An arginine on a helix, with more arginines close by, gave the binding site its positively charged character. The target was a KTSC domain-containing protein from Methanomicrobiales, possibly a single domain of it, and the binder was a 119-residue nanobody. No binding was measured: every structure and every verdict here came from computation.

Target sequence: MHVKEIINGHIYDTRTSILIGEREERGSFMYKTGNGEFFIYHASPLANRHPSWINPISKSVAIRRHFRYSHNQMAFEQAFCE

Starting nanobody: QVQLAETGGGLVQPGGARTLSCAASESIFRNYDMGWYRQAPGKPRELVAEIDIYGRLYYGDSLKGRFTISRDNAANTVNLQMNNLAPEDTALYYCNADLMNRGQIADYWGQGTQVTVSS

Predicted structure:
């Protein structure tokens, strides 16, 4: 699903961000924004009781956790190197 | 300081069974998703099984039906029962504790325990 949050003046929007990978059957997705920022999107299985949420993370945390997001996964060099 | 301790690895004949155990501190056991990953030579680390803090179970796609994860709350252990083992199950098996909440990100890994299934 689509989620957009503004956190400390930064826009985190799953519709405009690039999917880096996902944890199958967990509702957990790693994204990269157009500005090169990273976040985790947590989709709630009980959206009417527990809303979905966004957790901004540093590039170093994203690198360390990349292997966990193994479905539809973008290759490491494509995601983190320039 | 050691946070996770794996036991139960070793050499197994094809078709055999083995139980791996991971001991954790009470605070880790109570507050973290607990699981097992494995890595065979030349392959990426892959999920074997995980049990979250709510008791929901997750298994790697190629492992369904042969492996069972469980918690033992009295012992603060997470156990992996492996049945009908085959040479492709040969790998270093790691215990993992994982926390990912809003503003809280941490993980711990054990040293790994080797399981070797004779070809």
């Amino acid at each position: 699903m689509h989620v957009k949050e503004i956190i400390n003046g930064h826009i985190y929007d799953t519709r405009t961000s690039i999917l880096i990978g996902e944890r199958e059957e967990r509702g957990s997705f790693m994204y990269k924004t157009g500005n090169g920022e990273f976040f985790i999107y947590h989709a709630s299985p009980l959206a009417n009781r527990h809303p979905s949420w966004i957790n901004p993370i540093s590039k170093s945390v994203a690198i360390r956790r990349h292997f966990r997001y193994s479905h539809n996964q973008m290759a490491f060099e494509q995601a983190f190197c320039e | 300081q050691v946070q996770l301790a794996e036991t139960g690895g070793g050499l197994v004949q094809p078709g055999g069974a083995r139980t791996l155990s991971c001991a954790a501190s009470e605070s880790i056991f109570r507050n973290y998703d607990m699981g097992w990953y494995r890595q065979a030579p030349g392959k990426p680390r892959e999920l074997v099984a995980e049990i979250d803090i709510y008791g929901r179970l997750y298994y790697g796609d190629s492992l369904k039906g042969r492996f069972t994860i469980s918690r033992d709350n009295a012992a603060n252990t997470v156990n992996l029962q492996m049945n009908n083992l085959a040479p492709e199950d040969t790998a270093l098996y790691y215990c993992n504790a994982d926390l990912m909440n809003r503003g809280q990100i941490a993980d711990y890994w054990g040293q790994g325990t080797q399981v070797t299934v004779s070809s």

Residues are numbered sequentially along each chain, not by an antibody scheme. In the starting model, the nanobody's CDR3 loop lay against the target's helical Val61, Arg65 and Arg68, its CDR2 faced the loop residues Arg23 and Arg26, and its framework covered Phe67. Each change was made to the working design, the best one so far, and judged against it.

Round 1 tried N101F, which was predicted to be harmless. This CDR3 residue hydrogen-bonded to the target's Asn55 through the backbone, and phenylalanine kept that bond. Nearby contacts shifted, with the binder's Met100 leaving Arg65 for the target's His42, but there was no net gain and Asn101 stayed.

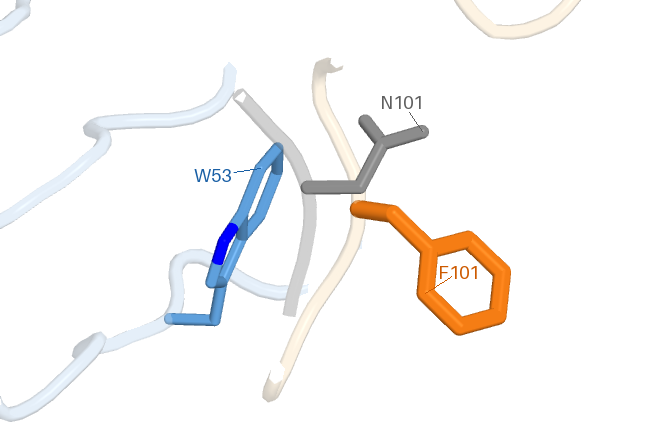
N101F beside the target's Trp53, with the old side chain in gray, the new one in orange and target residues in blue. Throughout, dashed lines are the polar contacts of just the one model drawn; the description keeps to bonds found in a majority of the models.

In round 2, N96Q came out behind in the prediction. Asn96, at the base of CDR3, had formed a hydrogen bond with the target's Arg68, whereas the variant could not be placed reliably on the target. Glutamine offers the same amide on a longer stem, so the extra length may have spoiled a close fit.

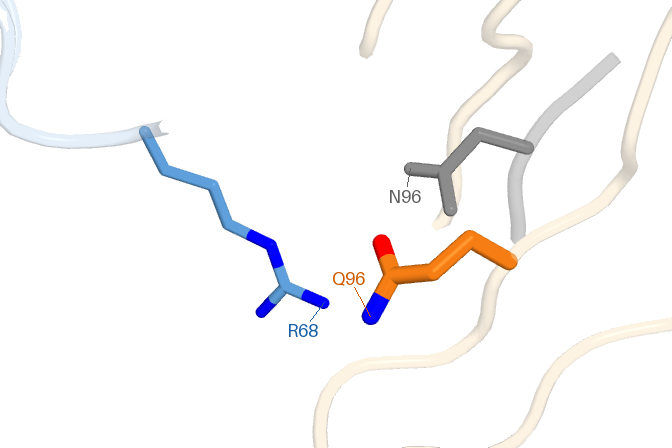
N96Q and the target's Arg68.

Y58N, in round 3, was predicted to destabilize the complex. The CDR2 tyrosine had rested against the target's Arg26, a common pairing in which a flat ring supports the arginine side chain. With asparagine the model found no dependable binding arrangement, perhaps because a small amide could not supply that surface.

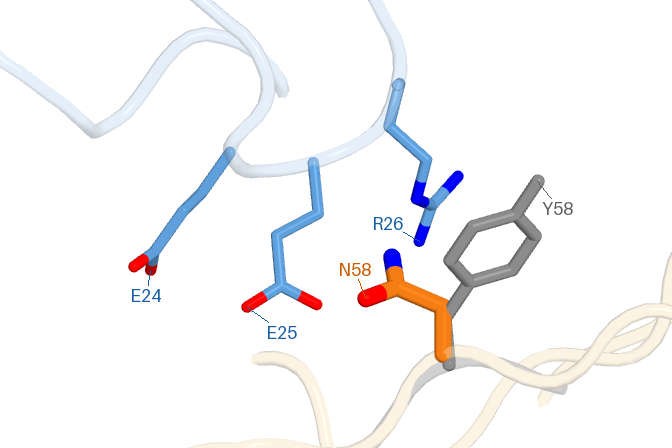
Y58N, laid onto the earlier design's pose, with the target's Glu24, Glu25 and Arg26.

Round 4 brought I105V and left predicted binding about where it was. Ile105 in CDR3 had leaned on the target's Val61 and Arg65, and the shorter valine retained only Arg65. New contacts elsewhere, from the binder's Tyr37 to Arg23 and from Met100 to Ile40, may have offset the loss. The working design kept isoleucine.

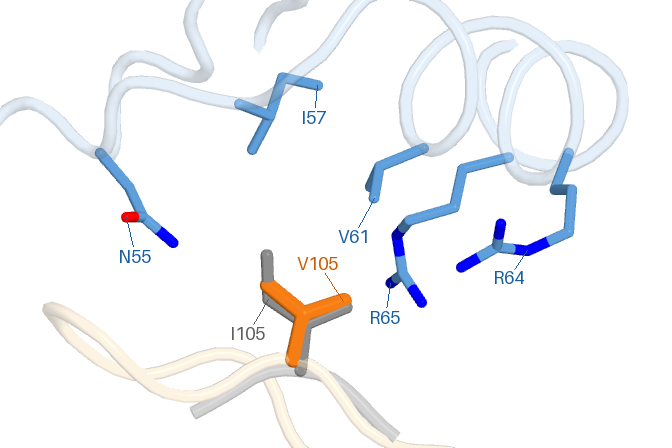
I105V near the target's Val61, Arg64 and Arg65.

I105Y, the change in round 5, was predicted to be harmful. The isoleucine's fit against Val61 and Arg65 gave way to a complex too uncertain to interpret. Since valine had been tolerated, the likely reading was that this spot on the helix suited a compact aliphatic group better than a large ring with a polar tip.

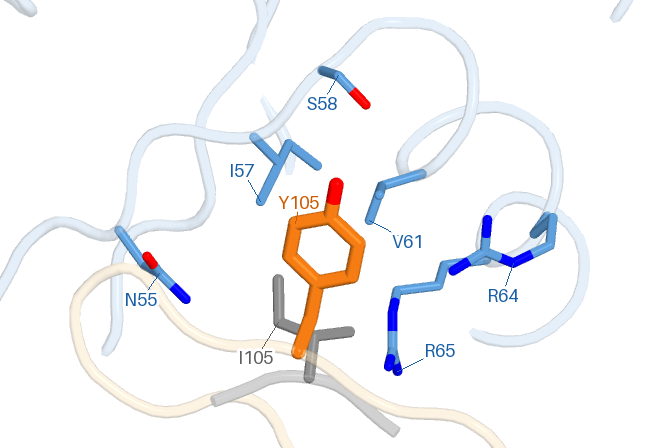
I105Y with the target's Ile57, Val61, Arg64 and Arg65.

With D98Y in round 6, the nanobody was predicted to bind more weakly. Asp98 in CDR3 had sat amid the target's Arg23, Arg65 and Arg68, forming salt bridges with each. The variant had no trustworthy docked structure, but tyrosine would have removed the negative charge from this positive cluster while adding considerable bulk.

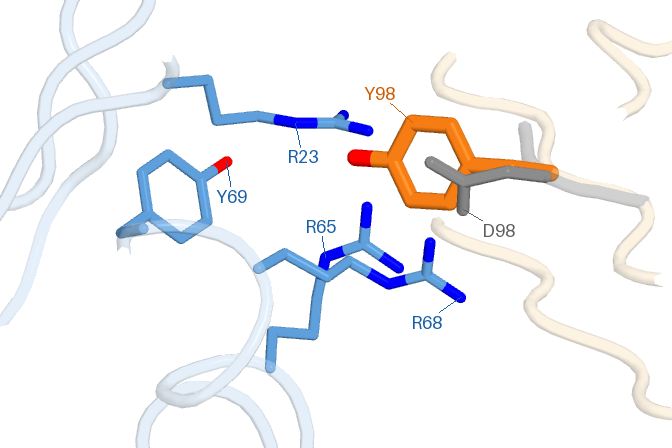
D98Y, superimposed on the earlier design's pose, among the target's Arg23, Arg65, Arg68 and Tyr69.

Round 7 tested D107F, which fell far behind in the prediction. Asp107, near the end of CDR3, had made salt bridges to the target's Arg64 and Arg68. Phenylalanine could not replace these, and the model no longer settled on a convincing complex. Either lost charge or added size could have been responsible.

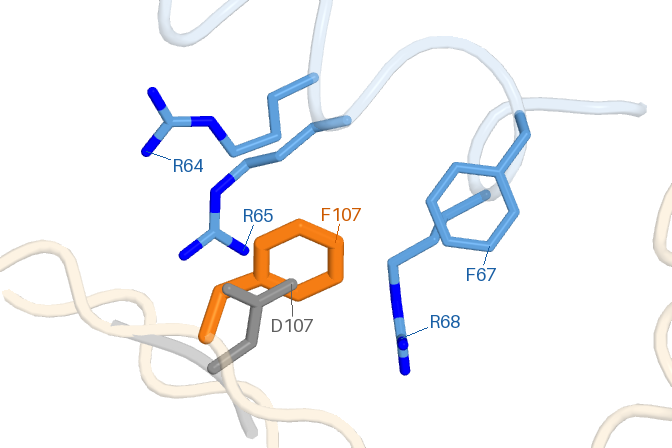
D107F facing the target's Arg64, Arg65, Phe67 and Arg68.

In round 8, M100E was predicted to stabilize the complex. Met100 in CDR3 had simply lain against the target's Arg65. Glutamate kept that contact, formed salt bridges with Arg23 and Arg65, hydrogen-bonded to Tyr69 and touched Ile40 on a strand. It probably succeeded by delivering a carboxylate to the arginines on a stem nearly as long as methionine's. Although the binder's Ile105 lost touch with Val61, Glu100 entered the working design.

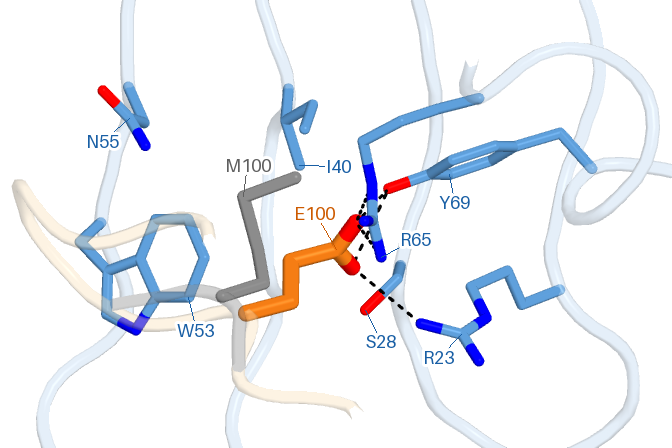
M100E surrounded by the target's Arg23, Ile40, Arg65 and Tyr69.

D107V, tried in round 9, was predicted to be very harmful. In the updated working design, Asp107 formed its salt bridge with Arg68 alone, and valine only grazed that residue. Fresh contacts from the binder's Arg56 to the target's Pro45 and from Arg102 to the backbone of Ile54 did not compensate. Because valine is small, missing charge now seemed a better explanation than crowding.

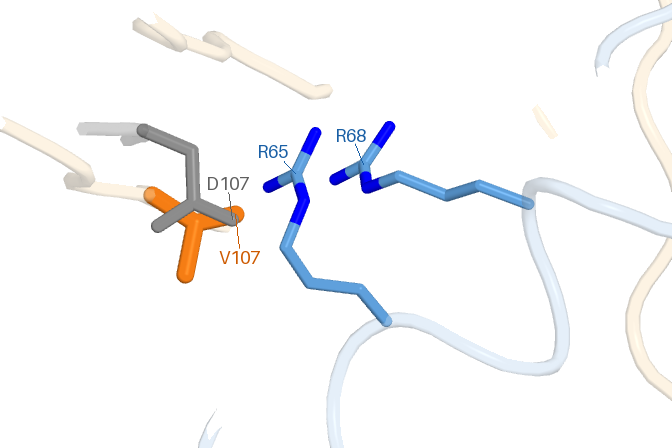
D107V with the target's Arg65 and Arg68.

Round 10 introduced G103Y, and the variant came out ahead in the prediction. Glycine and tyrosine alike merely brushed the target's Asn55, so direct contact did not explain the gain. Elsewhere, the binder's Ile105 regained Val61, while its Tyr54 lost the target's His50. Replacing a flexible glycine may have steadied CDR3. Tyr103 was carried forward alongside Glu100.

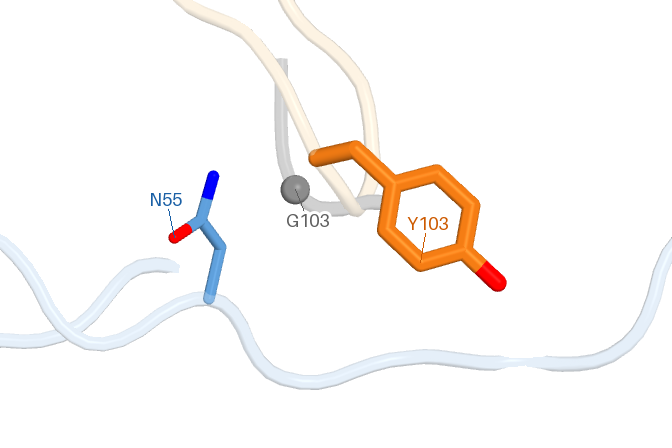
G103Y next to the target's Asn55.

In round 11, Y58D was predicted to weaken binding. An acid might seem a natural partner for the target's Arg26, but the aspartate lay against Glu25 instead, and the ring's contact with Arg26 disappeared. The binder's Asp33 gained a salt bridge to that arginine, and its Asp61 was no longer near the similarly charged Glu24, yet neither made up the difference. As with asparagine, loss of the ring was the likely cost.

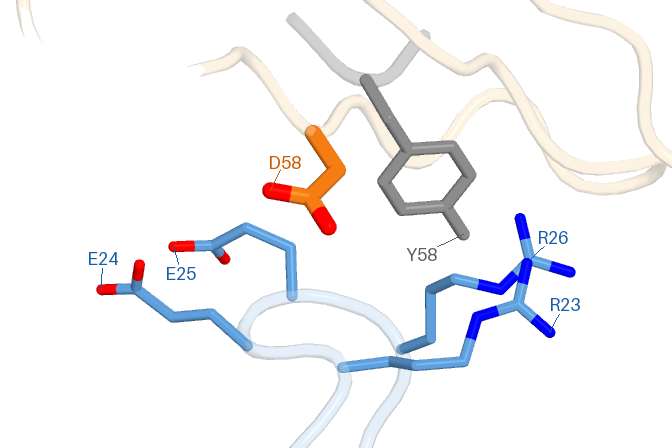
Y58D along the target's Arg23, Glu24, Glu25 and Arg26.

Q104E made little predicted difference in round 12. Both side chains at this CDR3 position had only glancing contact with the target's Asn55, and the new carboxylate found no arginine partner. Negative charge apparently needed precise placement to be useful, and Gln104 remained.

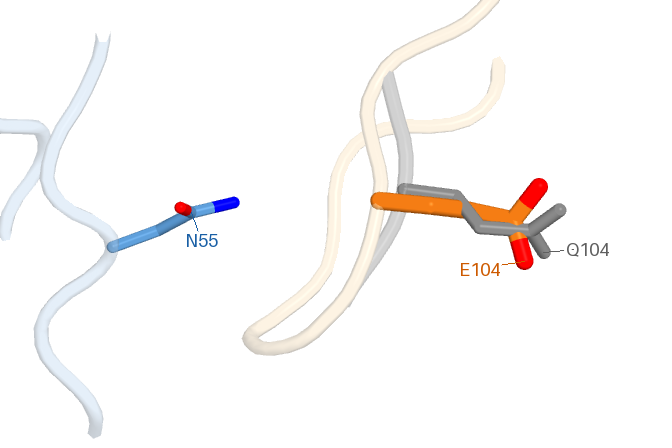
Q104E and the target's Asn55.

Round 13 examined D107L, which was predicted to destabilize the complex severely. Leucine exchanged the salt bridge with Arg68 for a hydrophobic contact with the target's Phe67, and the binder's Glu50 paired with Arg68 in its place. Phenylalanine, valine and leucine differ in size and shape but are all uncharged, so their shared penalty pointed to the carboxylate of Asp107.

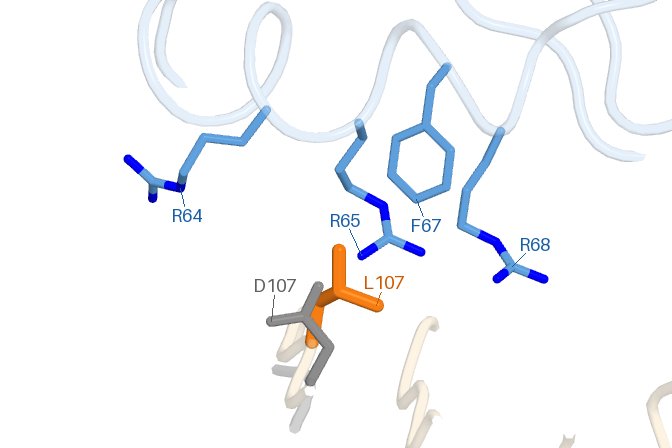
D107L near the target's Arg64, Arg65, Phe67 and Arg68.

N101T, in round 14, proved neutral in the prediction. Threonine preserved the backbone hydrogen bond to the target's Asn55, and no other contact changed. A bond made by the main chain can survive a side-chain swap, which probably explained the tolerance. Asparagine was retained.

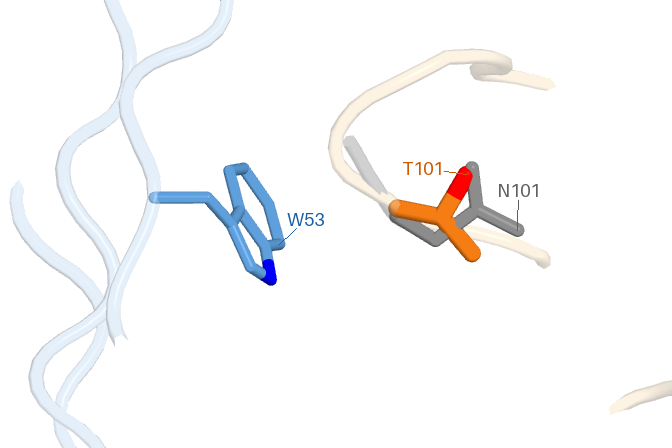
N101T beside the target's Trp53.

For round 15 the change was Y58H, and it was predicted to be harmless. Histidine lay against the target's Arg26 as tyrosine had. Set beside the results for asparagine and aspartate, this suggested that a flat aromatic ring mattered and the tyrosine hydroxyl was dispensable. With no advantage to histidine, Tyr58 stayed.

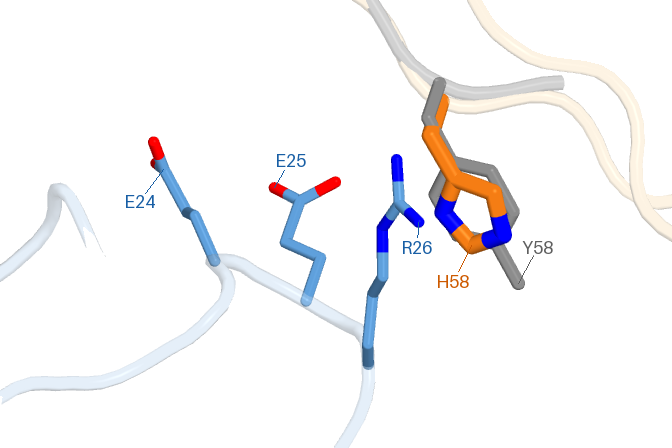
Y58H with the target's Glu24, Glu25 and Arg26.

Y103E, in round 16, finished level with the working design in the prediction. Like tyrosine, glutamate scarcely reached the target's Asn55. That such different side chains performed alike suggested the earlier gain had come from replacing glycine, not from any particular property of the ring. The working design kept Tyr103.

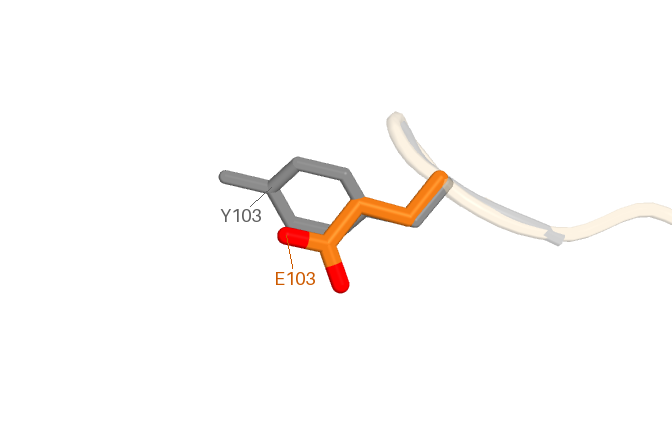
Y103E, with no target residue close enough to be drawn.

In round 17, E100D was predicted to bind far more weakly. Aspartate kept the salt bridge to the target's Arg65 and the hydrogen bond to Tyr69, but lost the bridge to Arg23 and the close packing against Ile40 and Arg65. The charge was the same and the chain just one methylene shorter, so reach appeared to matter as well as charge.

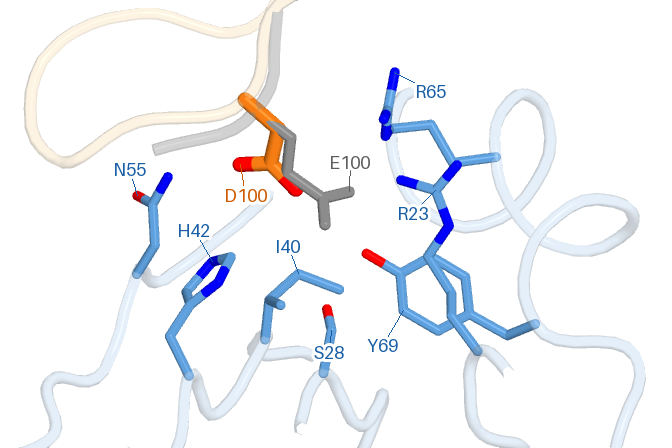
E100D among the target's Arg23, Ile40, Arg65 and Tyr69.

Round 18 returned to N101F, now alongside Glu100 and Tyr103, and this time it came out behind in the prediction. The backbone bond to the target's Asn55 persisted, and the binder's Asp107 even gained a salt bridge to Arg65, so the contacts did not account for the decline. A change tolerated in one version of a loop need not be tolerated in another.

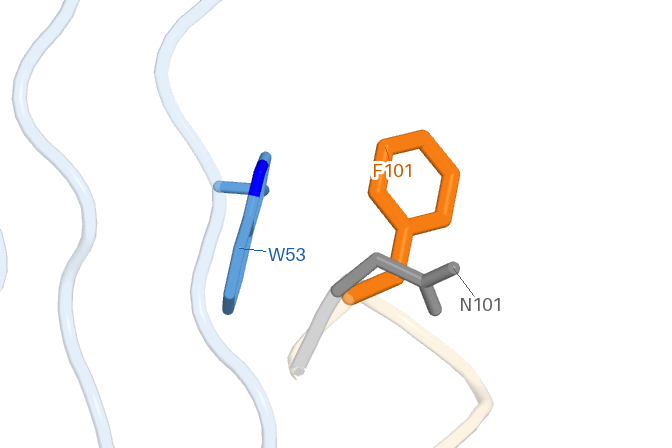
N101F in the later design, beside the target's Trp53.

The best design overall was M100E+G103Y. It was predicted to bind far more tightly than the starting nanobody, although its modelled interface carried only moderate confidence.

Final nanobody: QVQLAETGGGLVQPGGARTLSCAASESIFRNYDMGWYRQAPGKPRELVAEIDIYGRLYYGDSLKGRFTISRDNAANTVNLQMNNLAPEDTALYYCNADLENRYQIADYWGQGTQVTVSS

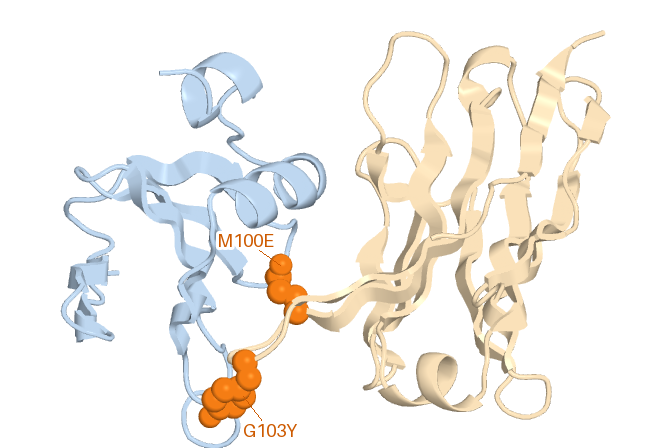
The whole final complex, with the target in pale blue, the binder in pale orange and the side chains that differ from the start as orange spheres.

For this target, the predictions favored well-placed acids in CDR3 facing Arg23, Arg65 and Arg68: aspartates at binder positions 98 and 107, and a glutamate at 100 long enough to span Arg23 and Arg65. Around these, they favored asparagine at 96, an aromatic ring at 58 against Arg26, a compact aliphatic residue at 105 against the helix, and tyrosine or glutamate over glycine at 103. The binder's Glu50 paired with Arg23 and Arg26, and its framework Tyr37, Arg45 and Trp109 covered Phe67, though these positions were never varied.

The predictions argued against trading the acids at 98 or 107 for hydrophobic or aromatic groups, shortening residue 100, lengthening residue 96, removing the ring at 58, or placing a large ring at 105 or, in the improved loop, at 101. Added negative charge was expected to help only where it could reach the target's arginines.